Biochemist: The target is a bacterial acyl carrier protein: MNRKEVLEKMAEICKDVFEDESLIITEELSAADVEDWDSLAHMSLVNELGKTFGVTFTLEEVAECTRIGDLLDALMNHLSLTQ

The starting design is this minibinder: SPPDRRREELEEIAGLLERLLEQVDERLREAEETDDPEIREKRMKRYGSLKEFFEELLREVRAQL

Backbone model:
């Protein structure tokens, strides 16, 4: 999957986790921009992304990713290593 | 020392995970009381999966202590 396709799939997961189908998902969207992006929502995203893409995020990645683009970068890196 | 700092970090992570488990248990109780059955089922599934995720992480952290 290319970056655009991964982002589109991430966007559907985000809308589900945040319970907001109208949310506009961009790489610049951050936890500071979304009131419902609290600690449990963050961990839900990590869990759902990990299950969806077959990826295990490191604790560092979980703690350091604050924007959608950060999670996407981490996903693309993991996916490139697994080919 | 590096070993003491690593152990302290793992203990802090375990504590955080325990508090997150308490929060997800509360969300599961709230979800059970949700009237809309479609919303209830979706929330129960999501928080149930999240609980399993935290339990697995906690087991992994504790195994390193």
């Amino acid at each position: 999957m290319n970056r655009k396709e991964v982002l589109e799939k991430m966007a559907e997961i985000c809308k589900d986790v945040f319970e907001d189908e109208s949310l506009i998902i961009t790489e610049e969207l951050s936890a500071a921009d979304v009131e419902d992006w609290d600690s449990l929502a963050h961990m839900s995203l990590v869990n759902e992304l990990g299950k969806t893409f077959g990826v295990t995020f490191t604790l560092e990645e979980v703690a350091e990713c604050t924007r959608i683009g950060d999670l996407l970068d981490a996903l693309m890196n993991h996916l490139s290593l697994t080919q | 020392s590096p070993p003491d700092r690593r152990r302290e970090e793992l203990e802090e992570i375990a504590g955080l995970l325990e508090r997150l488990l308490e929060q997800v248990d509360e969300r599961l109780r709230e979800a059970e009381e949700t009237d809309d059955p479609e919303i209830r089922e979706k929330r129960m599934k999501r928080y149930g999966s999240l609980k399993e995720f935290f339990e697995e992480l906690l087991r992994e952290v504790r195994a390193q202590l």

Where do they meet?

Structural biologist: Two binder helices lie against a mostly helical site. The target offers a hydrophobic patch at Leu40 and Met43, polar Ser39, Ser44 and Asn47 around it, and charged Asp16, Glu19, Asp38 and Lys51 nearby. All structures and binding effects here are computed, not measured, and may be mistaken.

Biochemist: Taking the starting design as the template, what does Arg27Trp + Arg46Ser do?

Structural biologist: Arg27 forms a salt bridge with target Asp38 and rests on Leu40. Arg46 bridges to target Asp16 and Glu19, hydrogen-bonds to the Asp16 backbone and touches Val17. The variant is predicted to impair binding severely. No reliable pose emerges, perhaps because two positive charges facing acidic residues disappear together.

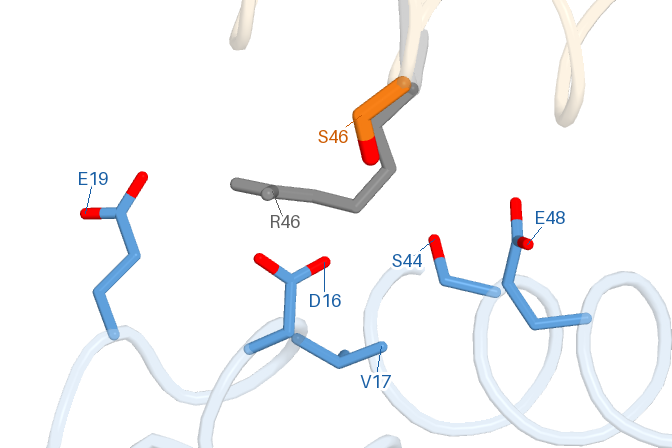
Arg46Ser, laid onto the template's pose, near target Asp16, Val17 and Glu19, with the old side chain gray, the new one orange and target residues blue. Each close-up shows one of several predicted models, with close polar atoms joined by dashes; the text goes by what most predictions agree on, which may be fewer bonds.

Biochemist: And Leu20Trp + Gln23Phe, in the first helix?

Structural biologist: Leu20 only grazes target Ser39, Leu40 and Met43, while Gln23 lies against Leu40. This pair is predicted to impair binding. Trp20 packs against those same residues, Phe23 keeps the Leu40 contact, and binder Ile13 reaches target Leu59, so the contacts don't explain the loss.

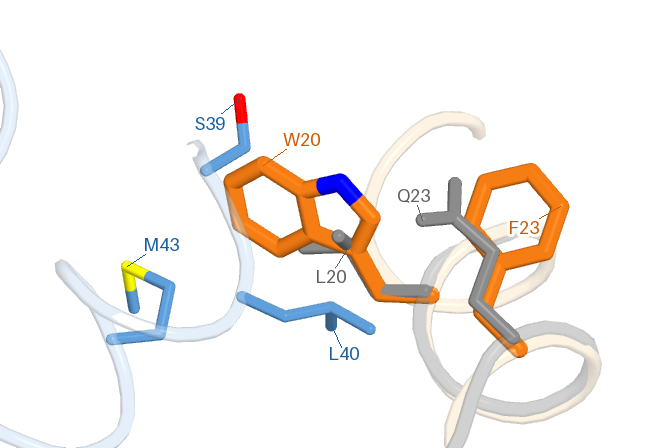
Leu20Trp + Gln23Phe beside target Ser39, Leu40 and Met43.

Biochemist: What about Arg27Tyr + Phe53Ile?

Structural biologist: Arg27 meets target Asp38 and Leu40, and Phe53, in the second helix, covers target Val46 and Asn47. Predicted binding falls sharply. The binder finds no dependable placement, and either the missing charge or the missing ring could be responsible.

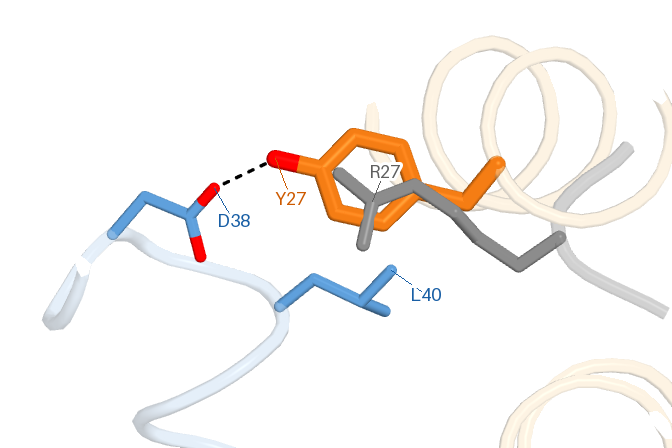
Arg27Tyr near target Asp38 and Leu40.

Biochemist: How does Arg27Met + Arg46Gln fare?

Structural biologist: These are the arginines paired with target Asp38 and with Asp16 and Glu19. The change is predicted to impair binding greatly, again leaving the pose uncertain. Both replacements are long and flexible but neutral, which suggests that reach alone is insufficient at one position or both.

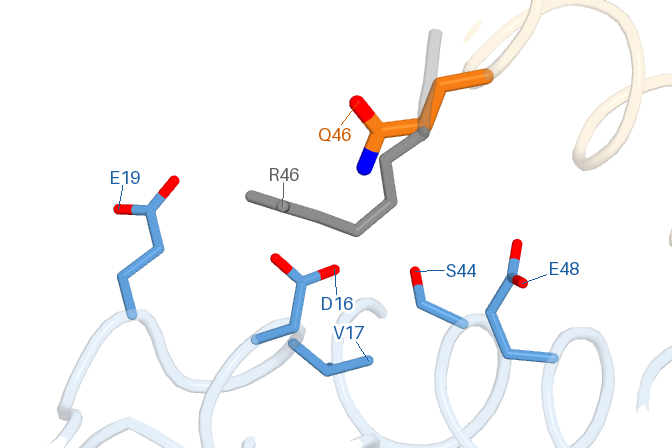
Arg46Gln near target Asp16, Val17 and Glu19.

Biochemist: And Leu20Glu + Arg27Leu?

Structural biologist: Leu20 skims the target's hydrophobic patch, and Arg27 spans target Leu40 and Asp38. Binding is expected to weaken. Glu20 hydrogen-bonds to target Ser39, and Leu27 keeps the Leu40 contact without the salt bridge. A carboxylate beside the patch may be costly, but the pose evidently survives without Arg27.

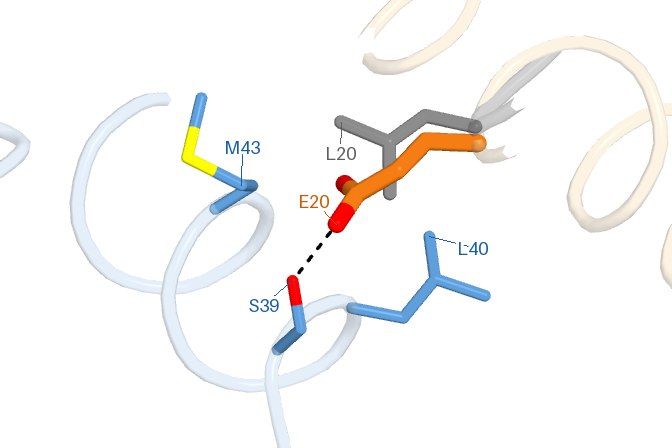
Leu20Glu beside target Ser39, Leu40 and Met43.

Biochemist: What happens with Gln23Leu + Phe53Asn?

Structural biologist: Gln23 touches target Leu40, and Phe53 sits on target Val46 and Asn47. The prediction is a large impairment of binding. Leu23 holds its contact and binder Arg43 leans on target Glu19, but Asn53 hardly reaches target Asn47, which also loses its hydrogen bond from binder Ser49. The ring's broad surface is probably missed.

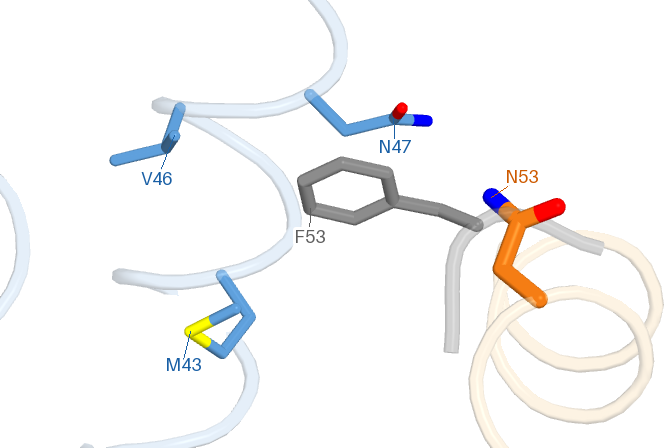
Phe53Asn near target Met43, Val46 and Asn47.

Biochemist: What about Arg43His + Arg46His?

Structural biologist: Both arginines pair with target Glu19, and Arg46 also holds Asp16. This is predicted to impair binding badly. The pose shifts: His43 has no lasting contact, His46 just brushes target Glu64, and binder Arg27 and Lys42 lose their salt bridges. Histidine, shorter and mostly neutral, seems a poor partner for these acids.

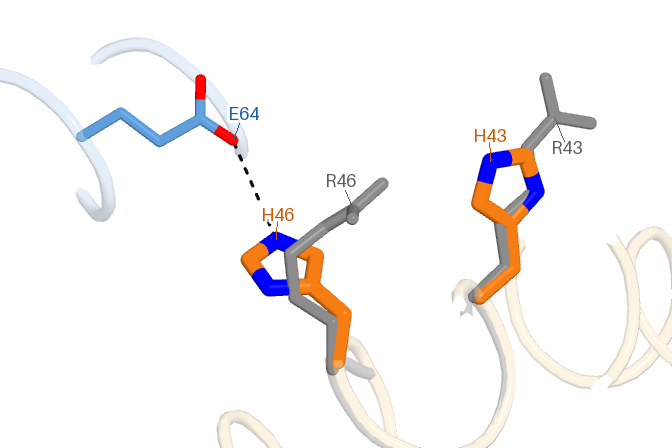
Arg43His + Arg46His, with the old binder laid onto the new pose, near target Glu64.

Biochemist: And Gln23Lys + Leu50Asp?

Structural biologist: Gln23 rests on target Leu40, and Leu50 on target Met43 and Ser44. The variant is predicted to improve binding and becomes the template. Asp50 hydrogen-bonds to target Ser44 and Asn47, Lys23 stays on Leu40, and binder Leu20 settles onto target Ser39, Leu40 and Met43, although binder Arg46 loses its Asp16 salt bridge. Aspartate plausibly suits those polar neighbors better than leucine, but the two edits' contributions can't be separated.

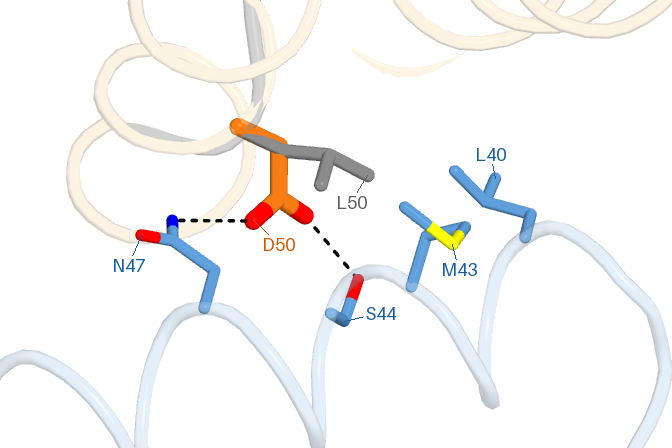
Leu50Asp among target Leu40, Met43, Ser44 and Asn47.

Biochemist: On that template, what does Leu16Arg + Leu20Ile do?

Structural biologist: Leu16 has no regular contact, while Leu20 now lies on target Ser39, Leu40 and Met43. Predicted binding declines. Arg16 finds no partner, and Ile20 retains only Ser39. Branching closer to the backbone may keep isoleucine from reaching the hydrophobic pair.

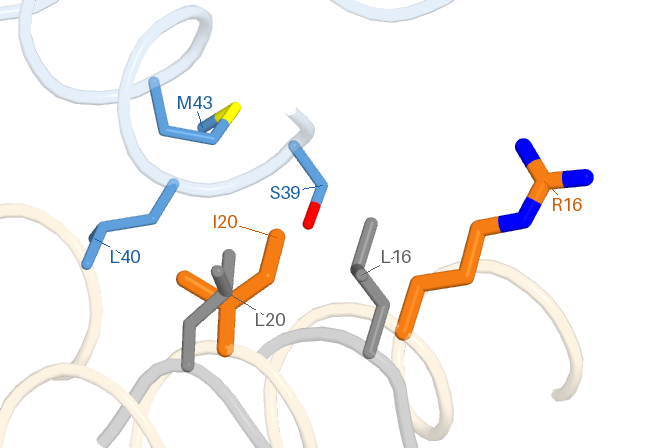
Leu16Arg + Leu20Ile, with target Ser39, Leu40 and Met43.

Biochemist: How about Lys42Tyr + Phe53His?

Structural biologist: Lys42 leans on target Asp16 and forms a salt bridge with it, while Phe53 covers target Val46 and Asn47. Together the edits are predicted to impair binding heavily. Tyr42 hydrogen-bonds to the Asp16 backbone, while binder Arg46 gives up that bond for one to target Ser44. His53 touches only Asn47. The lost charge, the disturbed arginine and the smaller ring could each contribute.

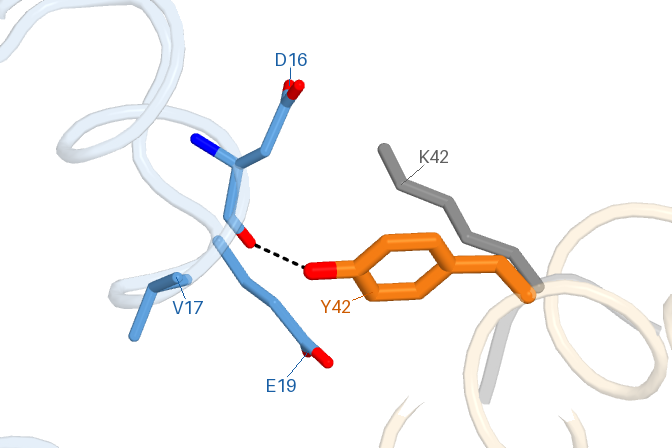
Lys42Tyr near target Asp16, Val17 and Glu19.

Biochemist: And Leu20Thr + Ser49Lys?

Structural biologist: Leu20 sits on the target's hydrophobic patch and Ser39, and Ser49 hydrogen-bonds to target Asn47 and Lys51. A steep drop in binding is predicted. Thr20 loses Ser39, though binder Val24 gains target Leu40. Lys49 trades the hydrogen bonds for a salt bridge to target Glu48 and lies against Lys51, where like charges may repel.

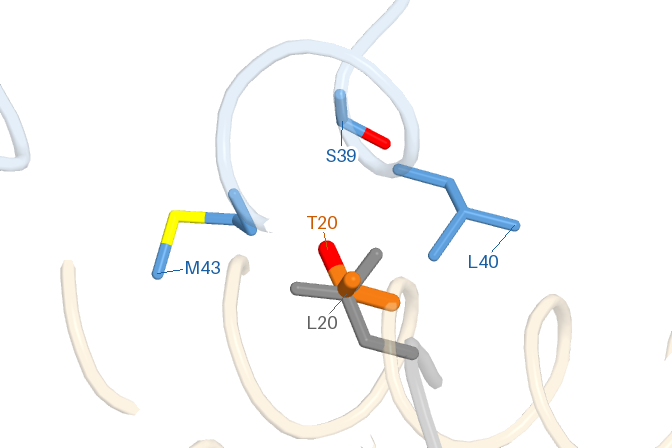
Leu20Thr beside target Ser39, Leu40 and Met43.

Biochemist: What of Phe54Ser + Leu57Phe?

Structural biologist: Phe54 packs against target Leu40 and Met43, and Leu57 is just within reach of Met43. This is predicted to impair binding. Ser54 scarcely meets Met43, while the binder's new Phe57 touches target Leu59 and Val62. Binder Tyr47 gains target Leu40, and Arg46 switches its salt bridge from target Glu19 to Asp16. The new packing apparently doesn't replace a ring on the central patch.

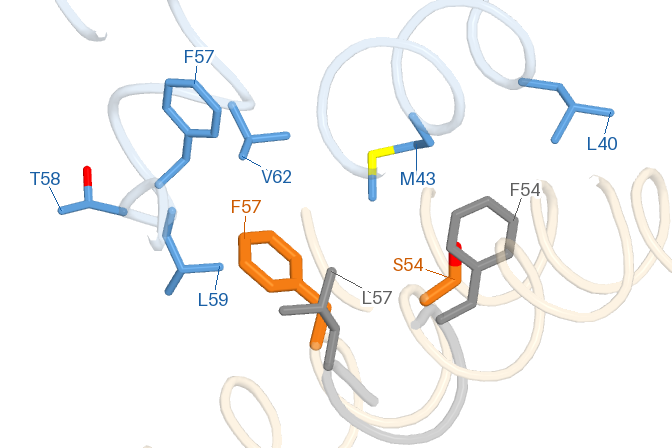
Phe54Ser + Leu57Phe near target Leu40, Met43, Leu59 and Val62.

Biochemist: And Tyr47Trp + Phe53Thr?

Structural biologist: Binder Tyr47 brushes target Leu40, and Phe53 lies over target Val46 and Asn47. The computed binding is weaker. Trp47 packs against Leu40 and Thr53 hydrogen-bonds to target Asn47, but those gains may not make up for the ring's larger surface.

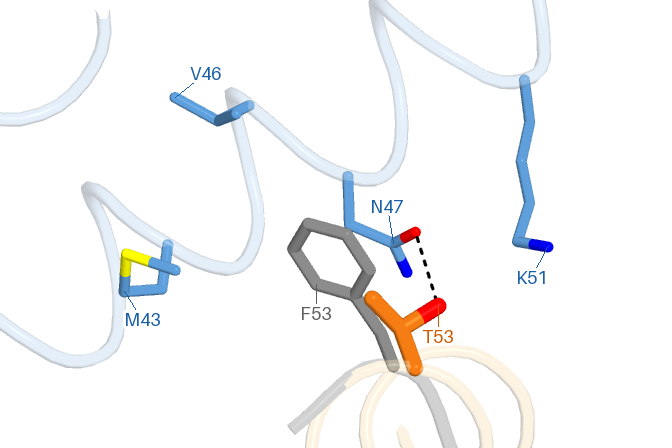
Phe53Thr near target Met43, Val46, Asn47 and Lys51.

Biochemist: What does Arg43Glu + Asp50Glu do?

Structural biologist: Arg43 pairs with target Glu19, and Asp50 bonds to target Ser44 and Asn47. The variant is predicted to impair binding greatly. Glu43 loses touch with the target, and Glu50 keeps only Ser44. Binder Arg27 leaves target Leu40, while Lys42 and Arg46 lose their bonds to target Asp16. Repulsion from Glu19 is a likely cause, and glutamate may also be too long at position 50.

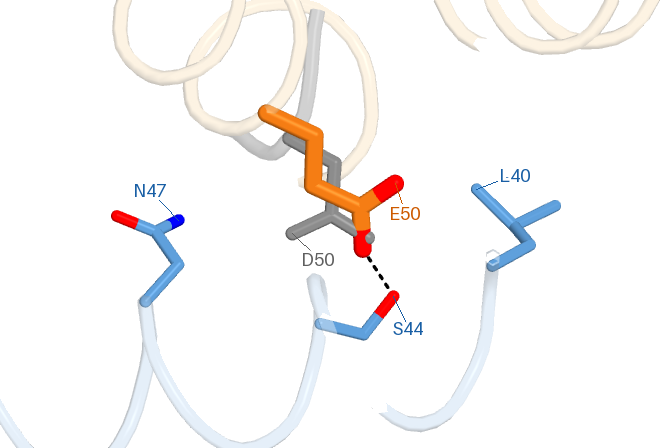
Asp50Glu near target Leu40, Ser44 and Asn47.

Biochemist: How does Arg27Val + Ser49Asp compare?

Structural biologist: In this template Arg27 only packs against target Leu40, and Ser49 bonds to target Asn47 and Lys51. Predicted binding is about the same, so the template stays. Val27 keeps the Leu40 contact, and Asp49 forms a salt bridge with Lys51. Each seems an adequate substitute, unless opposing effects cancel.

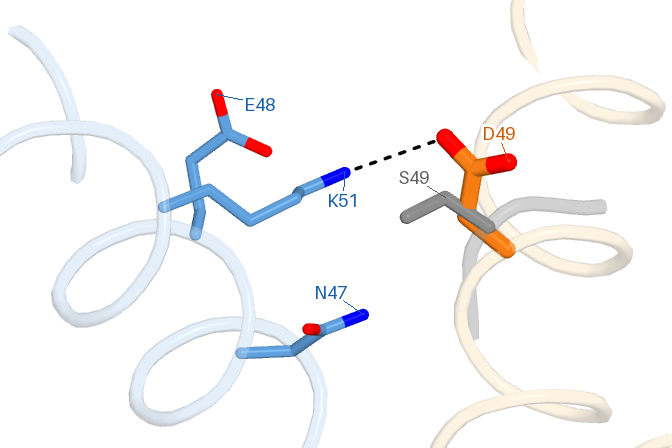
Ser49Asp near target Asn47, Glu48 and Lys51.

Biochemist: And Lys23Arg + Ser49Ile?

Structural biologist: Lys23 lies along target Leu40, while Ser49 links target Asn47 and Lys51. Binding is expected to suffer badly. Arg23 adds a salt bridge to target Asp38, but Ile49 merely touches Lys51, and binder Phe53 slips off target Val46. Isoleucine's side chain cannot hydrogen-bond, making it the likelier culprit.

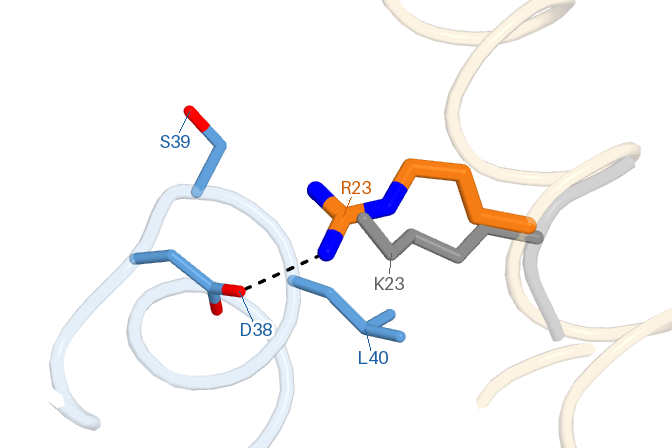
Lys23Arg beside target Asp38, Ser39 and Leu40.

Biochemist: What about Pro3Ala + Leu16Met?

Structural biologist: Neither first-helix residue makes a sustained target contact. The edits are predicted to leave binding essentially unchanged. Their replacements also stay clear of the target, which probably explains the tolerance.

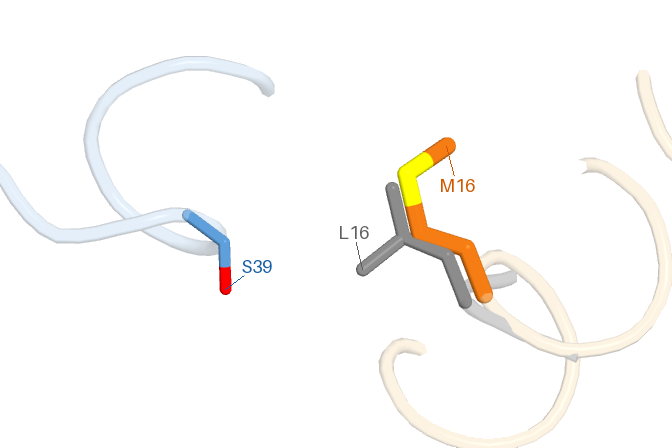
Leu16Met, with target Ser39.

Biochemist: And Leu16Lys + Val61Ile?

Structural biologist: Leu16 is off the interface, and Val61 grazes target Leu59. Predicted binding holds about level, and the template stays. Neither new residue keeps a target contact. Since position 16 accepts a positive charge here, the earlier loss with Leu16Arg + Leu20Ile more likely comes from position 20.

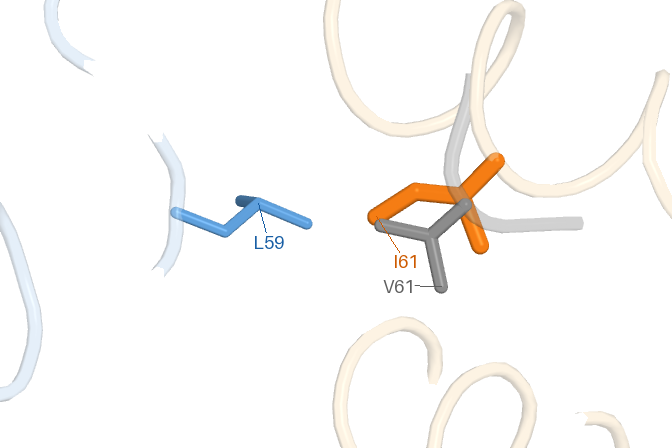
Val61Ile near target Leu59.

Biochemist: What happens with Ile13Gln + Phe53Tyr?

Structural biologist: Ile13 has no consistent contact, and Phe53 rests on target Val46 and Asn47. This pair is predicted to improve binding and becomes the template. Gln13 reaches target Leu59, while Tyr53 stays on Asn47 but leaves Val46. The added contact may help, as may a full-sized ring with a polar tip, though neither edit is tested alone.

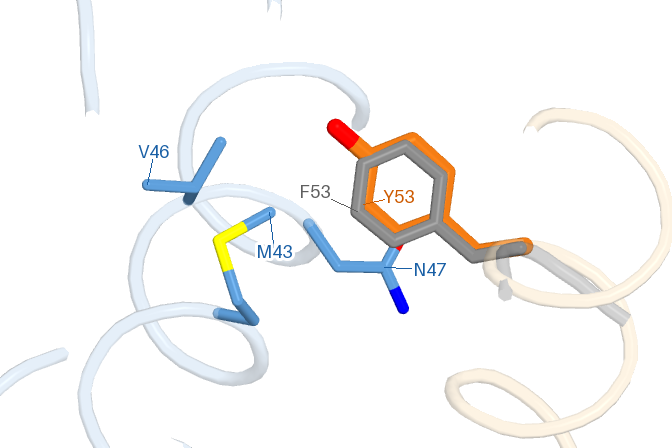
Phe53Tyr near target Met43, Val46 and Asn47.

Biochemist: Which design comes out best overall?

Structural biologist: That one, carrying Ile13Gln + Gln23Lys + Leu50Asp + Phe53Tyr. It is predicted to bind far better than the starting design, with a confidently modelled interface. Its sequence is: SPPDRRREELEEQAGLLERLLEKVDERLREAEETDDPEIREKRMKRYGSDKEYFEELLREVRAQL

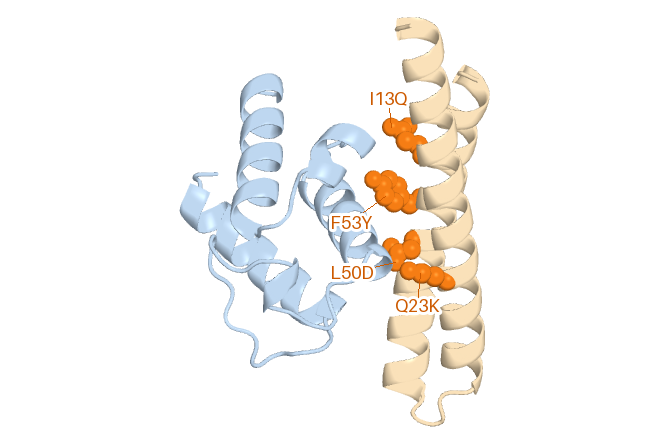
The final complex, with the target pale blue, the binder pale orange and side chains that differ from the start as orange spheres.

Biochemist: So what does this target want from a binder?

Structural biologist: The predictions favor a hydrophobic center with well-matched polar edges, although paired edits make each position's role an inference. Binder Leu20 and Phe54 cover target Leu40 and Met43, with Lys23 and Arg27 also against Leu40 and Lys23 hydrogen-bonding to target Ser39. Position 27 appears to accept valine too. Arg43 and Arg46 supply long, positive side chains for target Glu19, and Arg46 also holds the Asp16 backbone.

Around target Ser44, Asn47 and Lys51, the predictions favor short polar residues: aspartate at binder position 50, and serine or aspartate at 49. Beside them, position 53 does best with a large ring, tyrosine or phenylalanine. At the periphery, binder Gln13 meets target Leu59 and Arg6 pairs with target Glu60, while positions 3, 16 and 61 look tolerant.

The changes to avoid, on these predictions, are removing the positive charge at 43 or 46, replacing Leu20, shrinking the rings at 53 or 54, and putting a bulky hydrophobic or positive residue at 49.